A tryptophan, set in a helix with a phenylalanine in the loop just beyond it, was the most distinctive residue of this site. It belonged to a bacterial DUF2442 domain-containing protein, the target for a nanobody binder.

Target sequence: MMGTDEYVLVDVTDVRVLSRYVTELTFDDGSVKVIDLEDWLTGPDFGWLLEDYPAFCEVAVDSESGTIRFSNGAEFSPAGLYLAAKAAVPA

Starting nanobody: EVQLVESGGGLVQPGRSLTLSCAASGFTSSSYLMGWYRQAPGKQRELVAAILGDRSIYADSVKGRFTISRDNAKNSIYLQMNSLRPEDTALYYCAAAPIGADKFTYWGQGTQVTVSS

Every structure and binding outcome here came from prediction, and nothing was measured. A script chose the replacements and made each mutant from the template, meaning the best design so far. Residues are numbered sequentially along each chain, without an antibody numbering scheme. The starting nanobody could not be placed reliably on the target, so it offered no contacts to go on.

## Mutant 1: Leu33 and Ser56

Changing the binder's Leu33 to Tyr in CDR1 and Ser56 to His in CDR2 was predicted to be unfavorable for binding. Both replacements brought in larger, ring-bearing side chains. With no dependable pose before or after, contacts could not explain the decline.

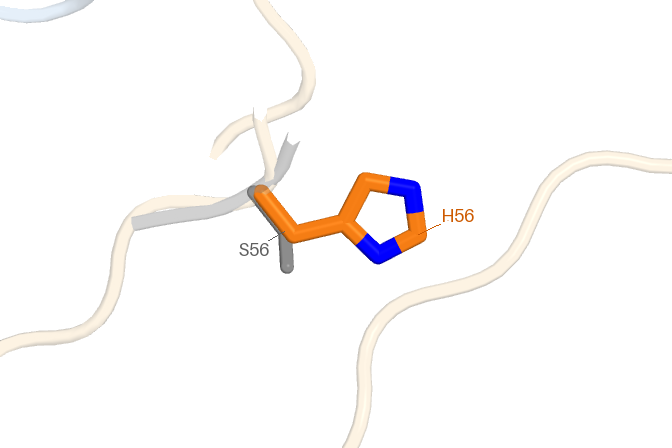
Ser56 to His, with the old side chain in gray and the new in orange; target residues, blue in these close-ups, were too distant to draw here. Dashes in these pictures mark polar contacts in a single prediction; some don't hold up in repeat predictions, and the text doesn't count them.

## Mutant 2: Ala50 and Ser56

Ala50 to Tyr with Ser56 to Asn was expected to leave the nanobody less able to bind the target. CDR2 gained an aromatic ring in place of a methyl group and an amide in place of a hydroxyl, but its position on the target remained uncertain.

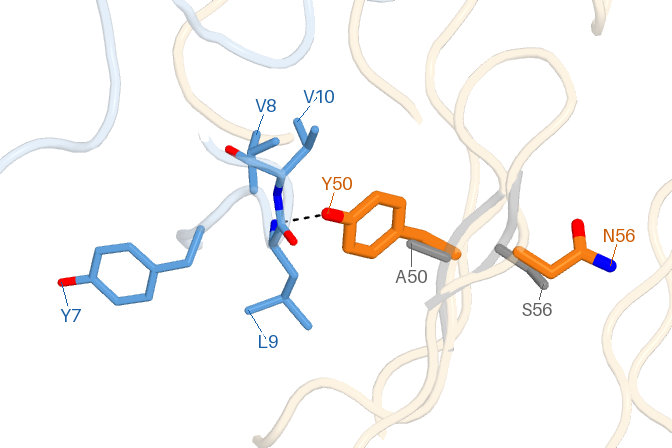
Ala50 to Tyr and Ser56 to Asn, overlaid in the mutant's pose, with target Tyr7, Val8, Leu9 and Val10.

## Mutant 3: Arg55 and Ala101

With Arg55 to Val in CDR2 and Ala101 to Tyr in CDR3, affinity was estimated to be lower than the template's. The pair removed a positive charge and added hydrophobic surface, without producing a trustworthy interface.

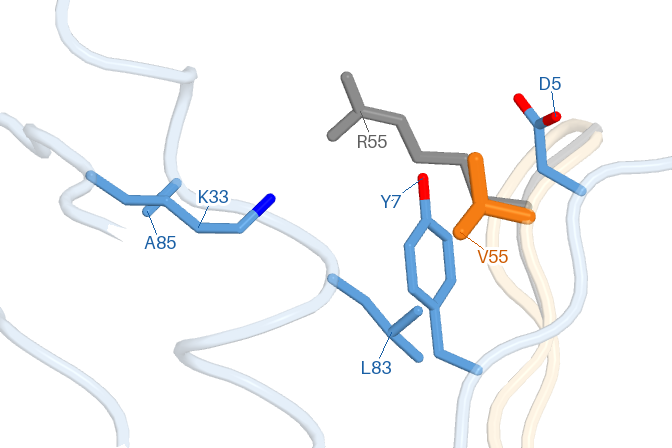
Arg55 to Val, with target Asp5, Tyr7, Lys33, Leu83 and Ala85.

## Mutant 4: Leu52 and Asp54

Leu52 to Ile and Asp54 to His were evaluated together, and the computed call on binding was unfavorable. One moved a branch point in a CDR2 side chain, and the other removed an acid from that loop. The pose was too doubtful to show which mattered.

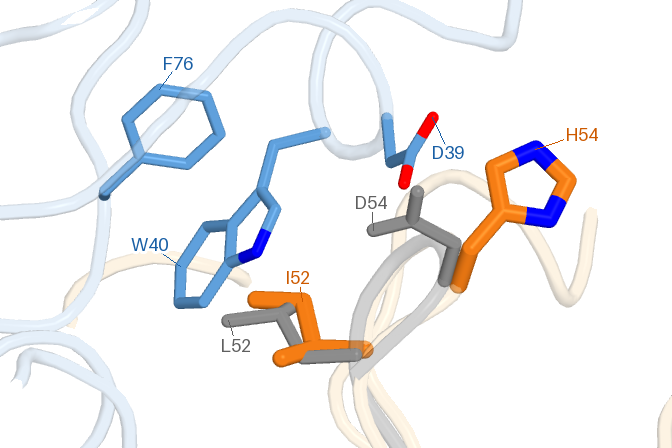
Leu52 to Ile and Asp54 to His, overlaid in the mutant's pose, with target Asp39, Trp40 and Phe76.

## Mutant 5: Arg55 and Gly100

Modelling of Arg55 to Lys with Gly100 to Glu placed the mutant below the template. Lysine preserved the charge in CDR2, while glutamate put an acid where CDR3 had a flexible glycine. Neither could be assigned a partner on the target.

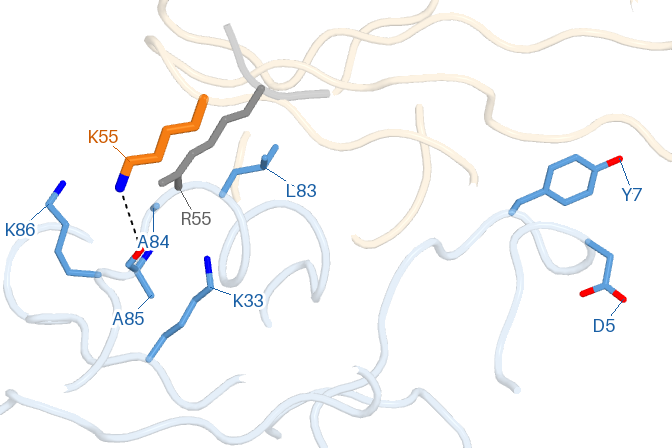
Arg55 to Lys, with target residues including Asp5, Tyr7, Lys33 and Leu83.

## Mutant 6: Ile57 and Asp102

Predicted affinity following Ile57 to Tyr and Asp102 to Leu turned out lower. CDR2 became bulkier and CDR3 traded a charge for a greasy side chain, but no credible pose emerged to explain the result.

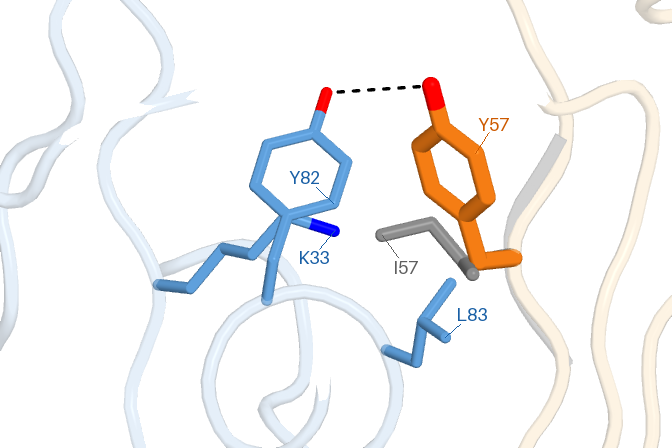
Ile57 to Tyr, overlaid in the mutant's pose, with target Lys33, Tyr82 and Leu83.

## Mutant 7: Arg55, Ser56 and Lys103

Arg55 to Thr, Ser56 to Asp and Lys103 to Arg were together computed to be unfavorable for binding. The first two made CDR2 more negative, and the third conserved a positive charge in CDR3. How the loops met the target was still unresolved.

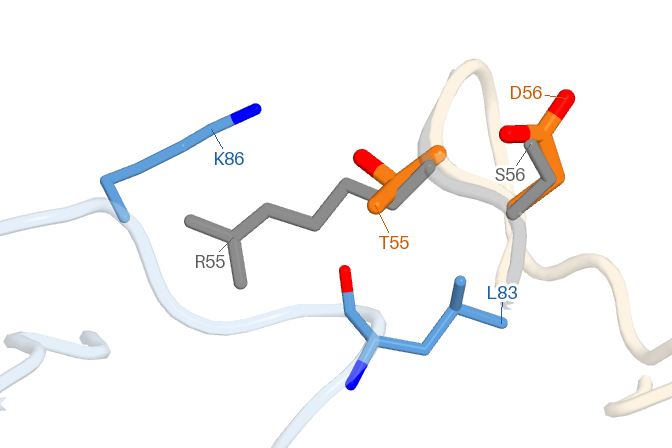
Arg55 to Thr and Ser56 to Asp, overlaid in the mutant's pose, with target Leu83 and Lys86.

## Mutant 8: Gly100 and Asp102

Gly100 to Asp with Asp102 to Phe was predicted to leave the nanobody less able to bind. In effect, the acid in CDR3 moved back two places and an aromatic ring took its old seat. There were no reliable contacts to interpret.

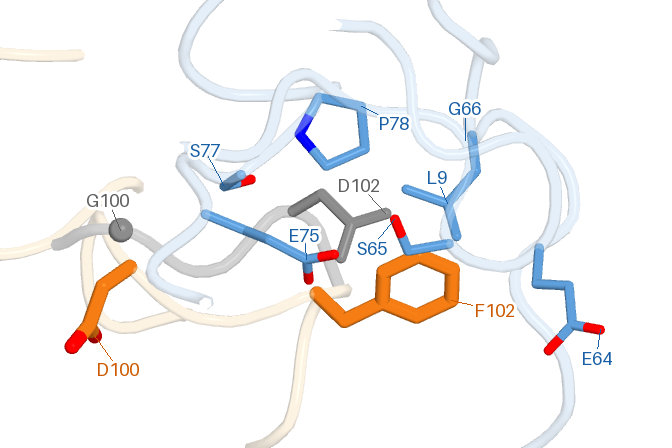
Gly100 to Asp and Asp102 to Phe, overlaid in the mutant's pose, with target residues including Ser65, Glu75, Ser77 and Pro78.

## Mutant 9: Ile57 and Gly100

For Ile57 to Leu with Gly100 to Val, estimated affinity was close to the template's. Leucine kept the size and hydrophobicity of the CDR2 position, while valine probably restricted CDR3. The binder still lacked a settled pose, and the starting sequence remained the template.

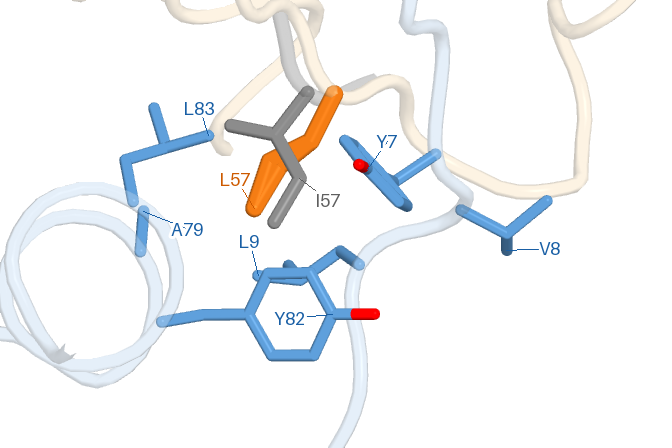
Ile57 to Leu, with target Tyr7, Val8, Leu9, Ala79, Tyr82 and Leu83.

## Mutant 10: Leu33 and Asp54

When Leu33 to His and Asp54 to Gly were evaluated, the predicted effect on binding was unfavorable. CDR1 became more polar, and CDR2 lost a charge while gaining backbone freedom. The structure was again too uncertain to supply a reason.

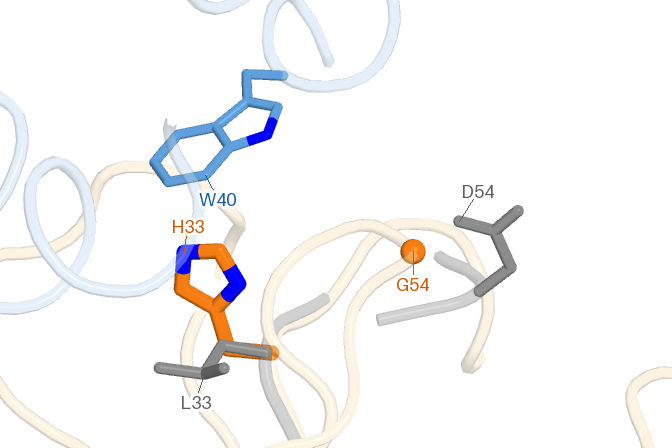
Leu33 to His and Asp54 to Gly, overlaid in the mutant's pose, with target Trp40.

## Mutant 11: Ile57 and Tyr58

Modelling of Ile57 to Gly with Tyr58 to Phe placed this mutant above the template, and both CDR2 replacements were carried forward. A well-defined pose appeared. The binder's Phe58 rested against target Glu6, and its backbone hydrogen-bonded to the backbones of target Tyr7 and Leu9. Gly57 only grazed target Tyr7, Leu9 and Leu83.

Backbones must come close to pair, so removing the branched isoleucine may have let CDR2 lie alongside the target's N-terminal loop. Neither replacement was tried alone, however, so the gain belonged to the pair.

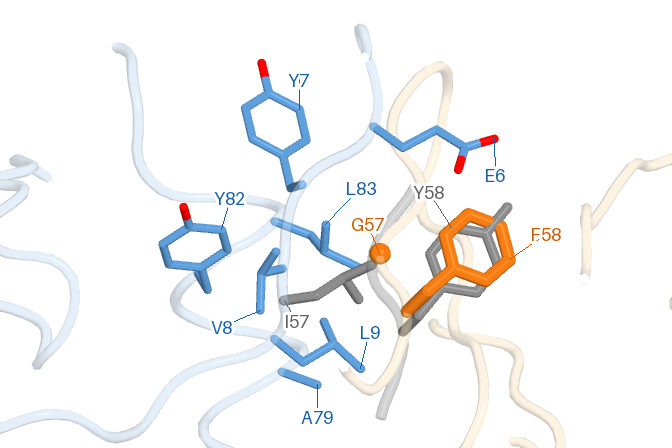
Ile57 to Gly and Tyr58 to Phe, with target residues including Glu6, Tyr7, Leu9 and Leu83.

## Mutant 12: Ile99 and Asp102

Computed affinity after Ile99 to Thr and Asp102 to Arg came out lower, and the template stood. In its CDR3, Ile99 had leaned on target Trp40. Asp102 had lain against target Phe46 and Glu75, close to the like charge of target Asp45.

Arginine looked a reasonable match for those acidic surroundings, yet the mutant could no longer be placed with confidence. The old contacts did not reveal why this combination fell short.

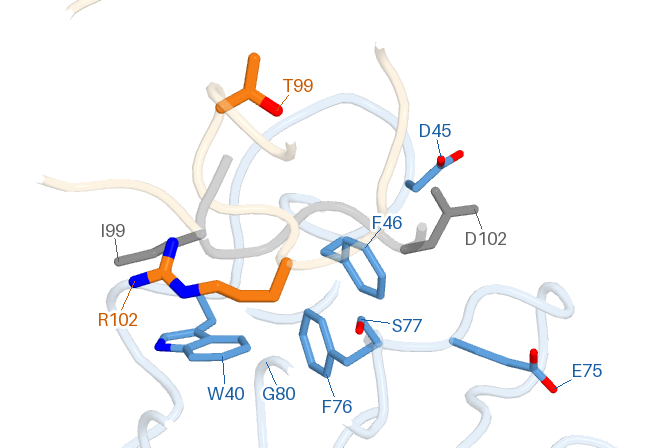
Ile99 to Thr and Asp102 to Arg, laid onto the template's pose, with target residues including Trp40, Asp45, Phe46 and Glu75.

## Mutant 13: Arg55, Ile99 and Asp102

Arg55 to Trp, Ile99 to Tyr and Asp102 to Gly were jointly predicted to be unfavorable for binding, and were dropped. The binder's Arg55 had nestled against target Tyr7 and Leu83, near the positive Lys33. The replacements removed that possible repulsion and the one between binder Asp102 and target Asp45, but the defined pose vanished. All three original side chains had made packing contacts, and disturbing those may have outweighed any electrostatic relief.

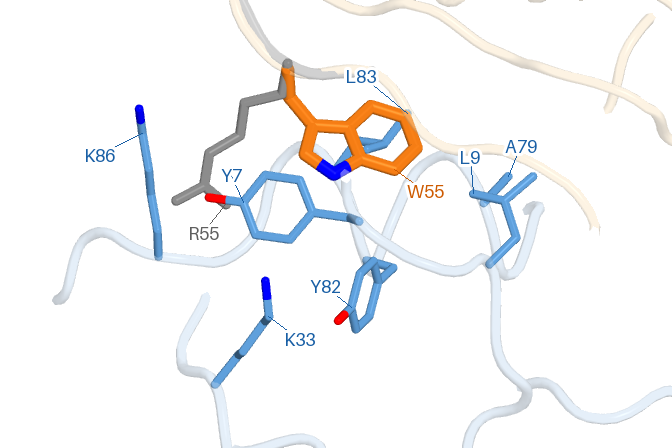
Arg55 to Trp, laid onto the template's pose, with target residues including Tyr7, Lys33 and Leu83.

## Mutant 14: Phe58, Ile99 and Lys103

Phe58 to Tyr, Ile99 to Thr and Lys103 to Pro were expected to leave the nanobody better able to bind, and this mutant became the template. The restored Tyr58 made the same contacts as phenylalanine, suggesting that its hydroxyl mattered little there. Thr99 gave up firm packing on target Trp40 and merely brushed it, along with Thr42, Phe46 and Phe76. Lys103 had skimmed target Glu75, whereas Pro103 had no consistent partner.

The gains appeared between the two CDR3 replacements. Binder Gly100 and Asp102 formed backbone-to-backbone hydrogen bonds with target Ser77 and Glu75, respectively. Asp102 also met target Phe76 and left the vicinity of Asp45. Proline's rigidity or threonine's smaller size may have helped the loop line up, though their effects were not separated.

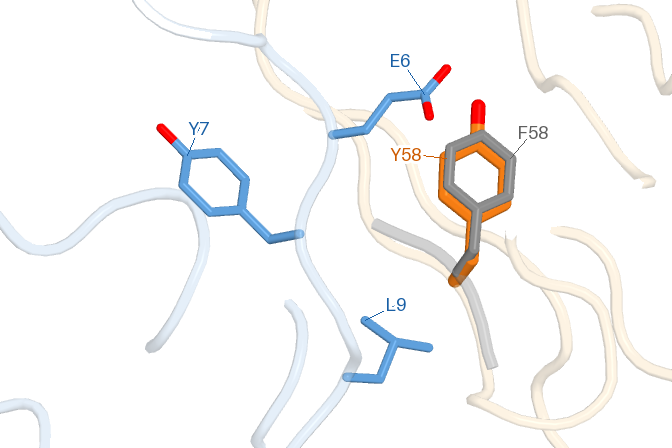
Phe58 to Tyr, with target Glu6, Tyr7 and Leu9.

## Mutant 15: Ser56 and Tyr58

With Ser56 to Pro and Tyr58 to Trp, affinity was estimated to be lower than the template's, and neither was kept. Binder Ser56 had hydrogen-bonded to the backbone of target Asp5 and Tyr7, while Tyr58 had paired with Tyr7 and Leu9. Those bonds disappeared, leaving Pro56 in faint contact with target Leu83 and Trp58 with Tyr7, Val8 and Leu9.

Proline has no backbone NH to donate, and tryptophan needs more room than tyrosine. Either could have unzipped CDR2 from the target.

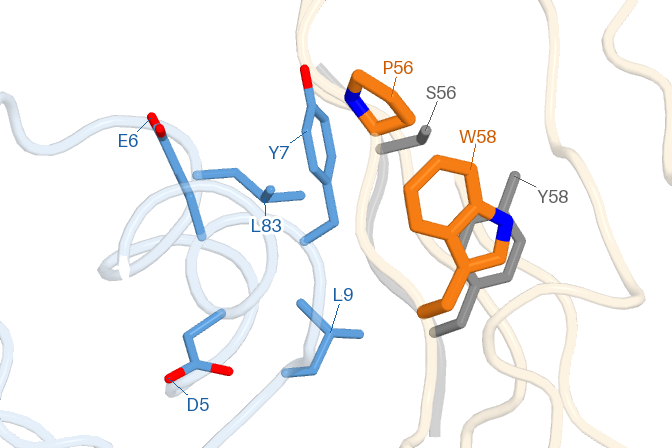
Ser56 to Pro and Tyr58 to Trp, with target Asp5, Glu6, Tyr7, Leu9 and Leu83.

## Mutant 16: Leu33, Asp54 and Asp102

Leu33 to Asp, Asp54 to Ser and Asp102 to Glu were evaluated as a set, and the computed call was strongly unfavorable. The mutant had no dependable pose and was discarded.

Binder Leu33 had covered target Gly80, a spot where burying a charged aspartate would probably be costly. Asp54 had only grazed target Asp5. Asp102 already sat near the negative Glu75 of the target, and glutamate kept that mismatch on a longer side chain. The blame could not be pinned on any one change.

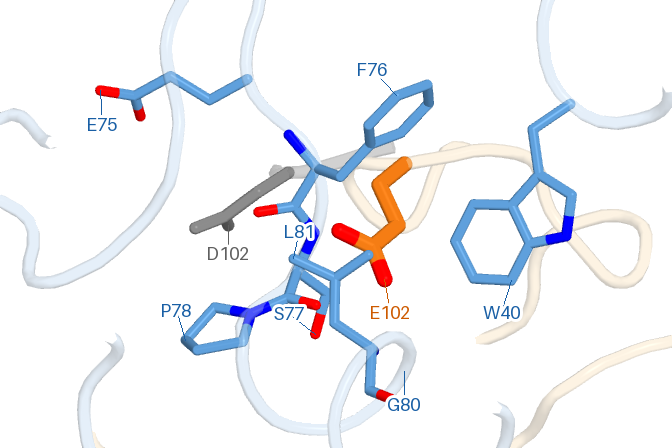
Asp102 to Glu, laid onto the template's pose, with target residues including Glu75, Phe76, Ser77 and Pro78.

## Mutant 17: Ala97 and Asp102

Modelling of Ala97 to Ser with Asp102 to Arg put the mutant far above the template, which it replaced. Position 97 in CDR3 had no lasting target contact before or after. Arg102 kept the backbone bond to target Glu75 and turned a like-charge encounter with it into a salt bridge. It also hydrogen-bonded to the backbone of target Ser65 and lay along Ser77 and Pro78. Elsewhere, binder Ser56 lost its backbone pairing with target Asp5 and Tyr7, and Tyr58 stopped packing against Glu6.

Charge matching was the likeliest explanation, although an indirect role for Ser97 remained possible. Context evidently mattered: mutant 12 had also carried Thr99 and Arg102, but without Tyr58, Ser97 and Pro103. Arginine may have paid off only once the loop was suitably arranged.

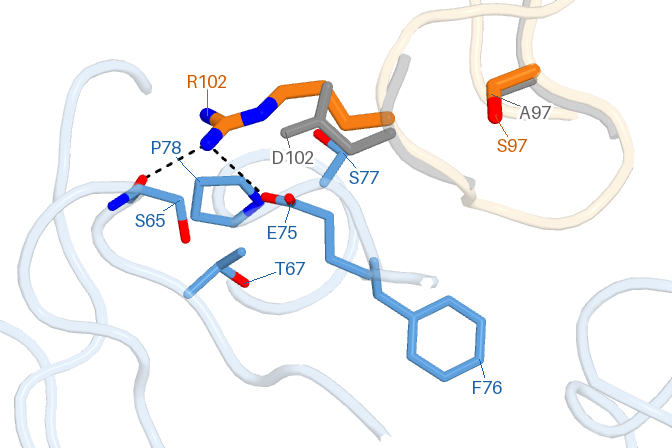
Ala97 to Ser and Asp102 to Arg, with target Ser65, Thr67, Glu75, Phe76, Ser77 and Pro78.

## Mutant 18: Gly57 and Ala101

Predicted affinity following Gly57 to Leu and Ala101 to Leu turned out far lower, so the template was unchanged. Gly57 had lightly touched target Glu6, Val8 and Leu83, whereas Leu57 pressed against Leu9, Ala79, Tyr82 and Leu83. Ala101 had rested on target Phe46, but Leu101 met Trp40, Phe76, Gly80 and Ala84 and made a backbone bond with Ser77. Binder Arg102 lost its packing against that serine.

The added hydrophobic contacts looked attractive and did not explain so large a drop. Perhaps the leucines fitted only by pushing the loops out of a better arrangement.

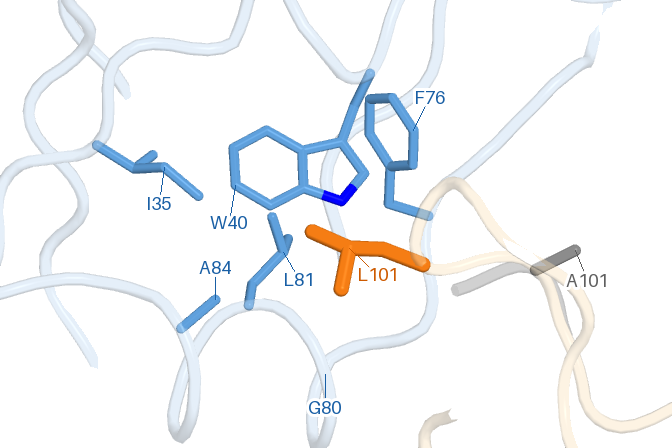
Ala101 to Leu, overlaid in the mutant's pose, with target residues including Trp40, Phe76, Gly80 and Ala84.

## Mutant 19: Thr99 and Arg102

Thr99 to Trp with Arg102 to Trp was predicted to be highly unfavorable for binding, and neither was retained. Trp99 packed against target Asp39, Trp40 and Thr42, where threonine had made only glancing contacts. Trp102 kept the backbone bond to target Glu75 and spread over Ser65, Thr67 and the stretch from Glu75 to Pro78.

Gone were the salt bridge and the hydrogen bond to target Ser65. A neutral ring was plausibly a poor substitute on this polar patch, though bulk at position 99 may also have hurt.

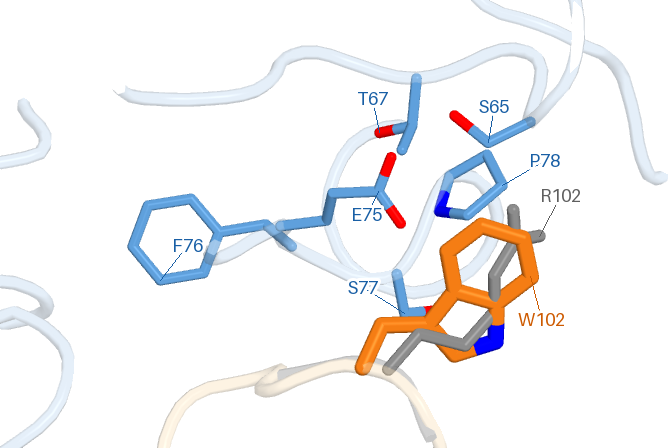
Arg102 to Trp, with target Ser65, Thr67, Glu75, Phe76, Ser77 and Pro78.

## What the predictions favored

The best design overall was mutant 17: EVQLVESGGGLVQPGRSLTLSCAASGFTSSSYLMGWYRQAPGKQRELVAAILGDRSGYADSVKGRFTISRDNAKNSIYLQMNSLRPEDTALYYCAASPTGARPFTYWGQGTQVTVSS

It ranked far above the start and had a confidently predicted interface. It carried Ile57 to Gly, Ala97 to Ser, Ile99 to Thr, Asp102 to Arg and Lys103 to Pro, with position 58 back at its original tyrosine.

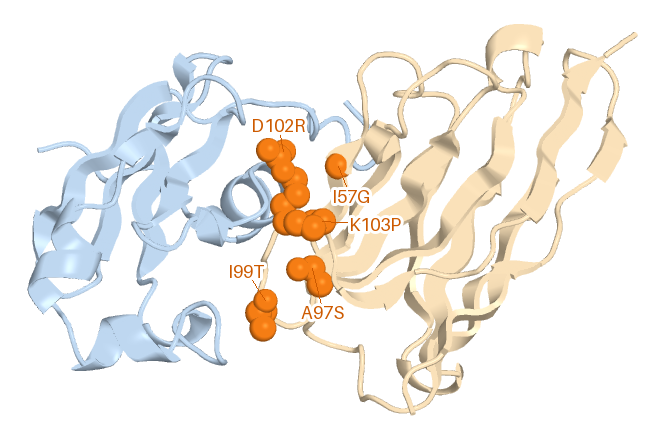
The final complex, with the target in pale blue, the binder in pale orange and side chains that differ from the start as orange spheres.

The predictions favored a binder that paired its backbone with two stretches of the target. In CDR2, Tyr58 ended up bonded to target Glu6 and Val8, a shift from its earlier partners. Beside it, binder Ala59 rested on target Leu9, while the framework's Asp60 and Lys63 met target Tyr7 and Asp5. In CDR3, Gly100 and Arg102 paired with target Ser77 and Glu75, and Ala101 sat on target Phe46. Binder Leu33, Leu52 and Arg55 covered the target helix bearing Gly80, Leu83 and Ala84.

The preferred side chains were small at 57, 100 and 101, hydrophobic at 33 and 52, and tyrosine or phenylalanine at 58. At 102, the predictions favored an arginine that could reach target Glu75, in a loop that also held Ser97, Thr99 and Pro103. They disfavored mutants with proline at 56, an acid at 33 or large aromatics at 99 and 102, although every such lesson came from combined replacements. Above all, they argued against adding bulk at the expense of backbone pairing or the salt bridge.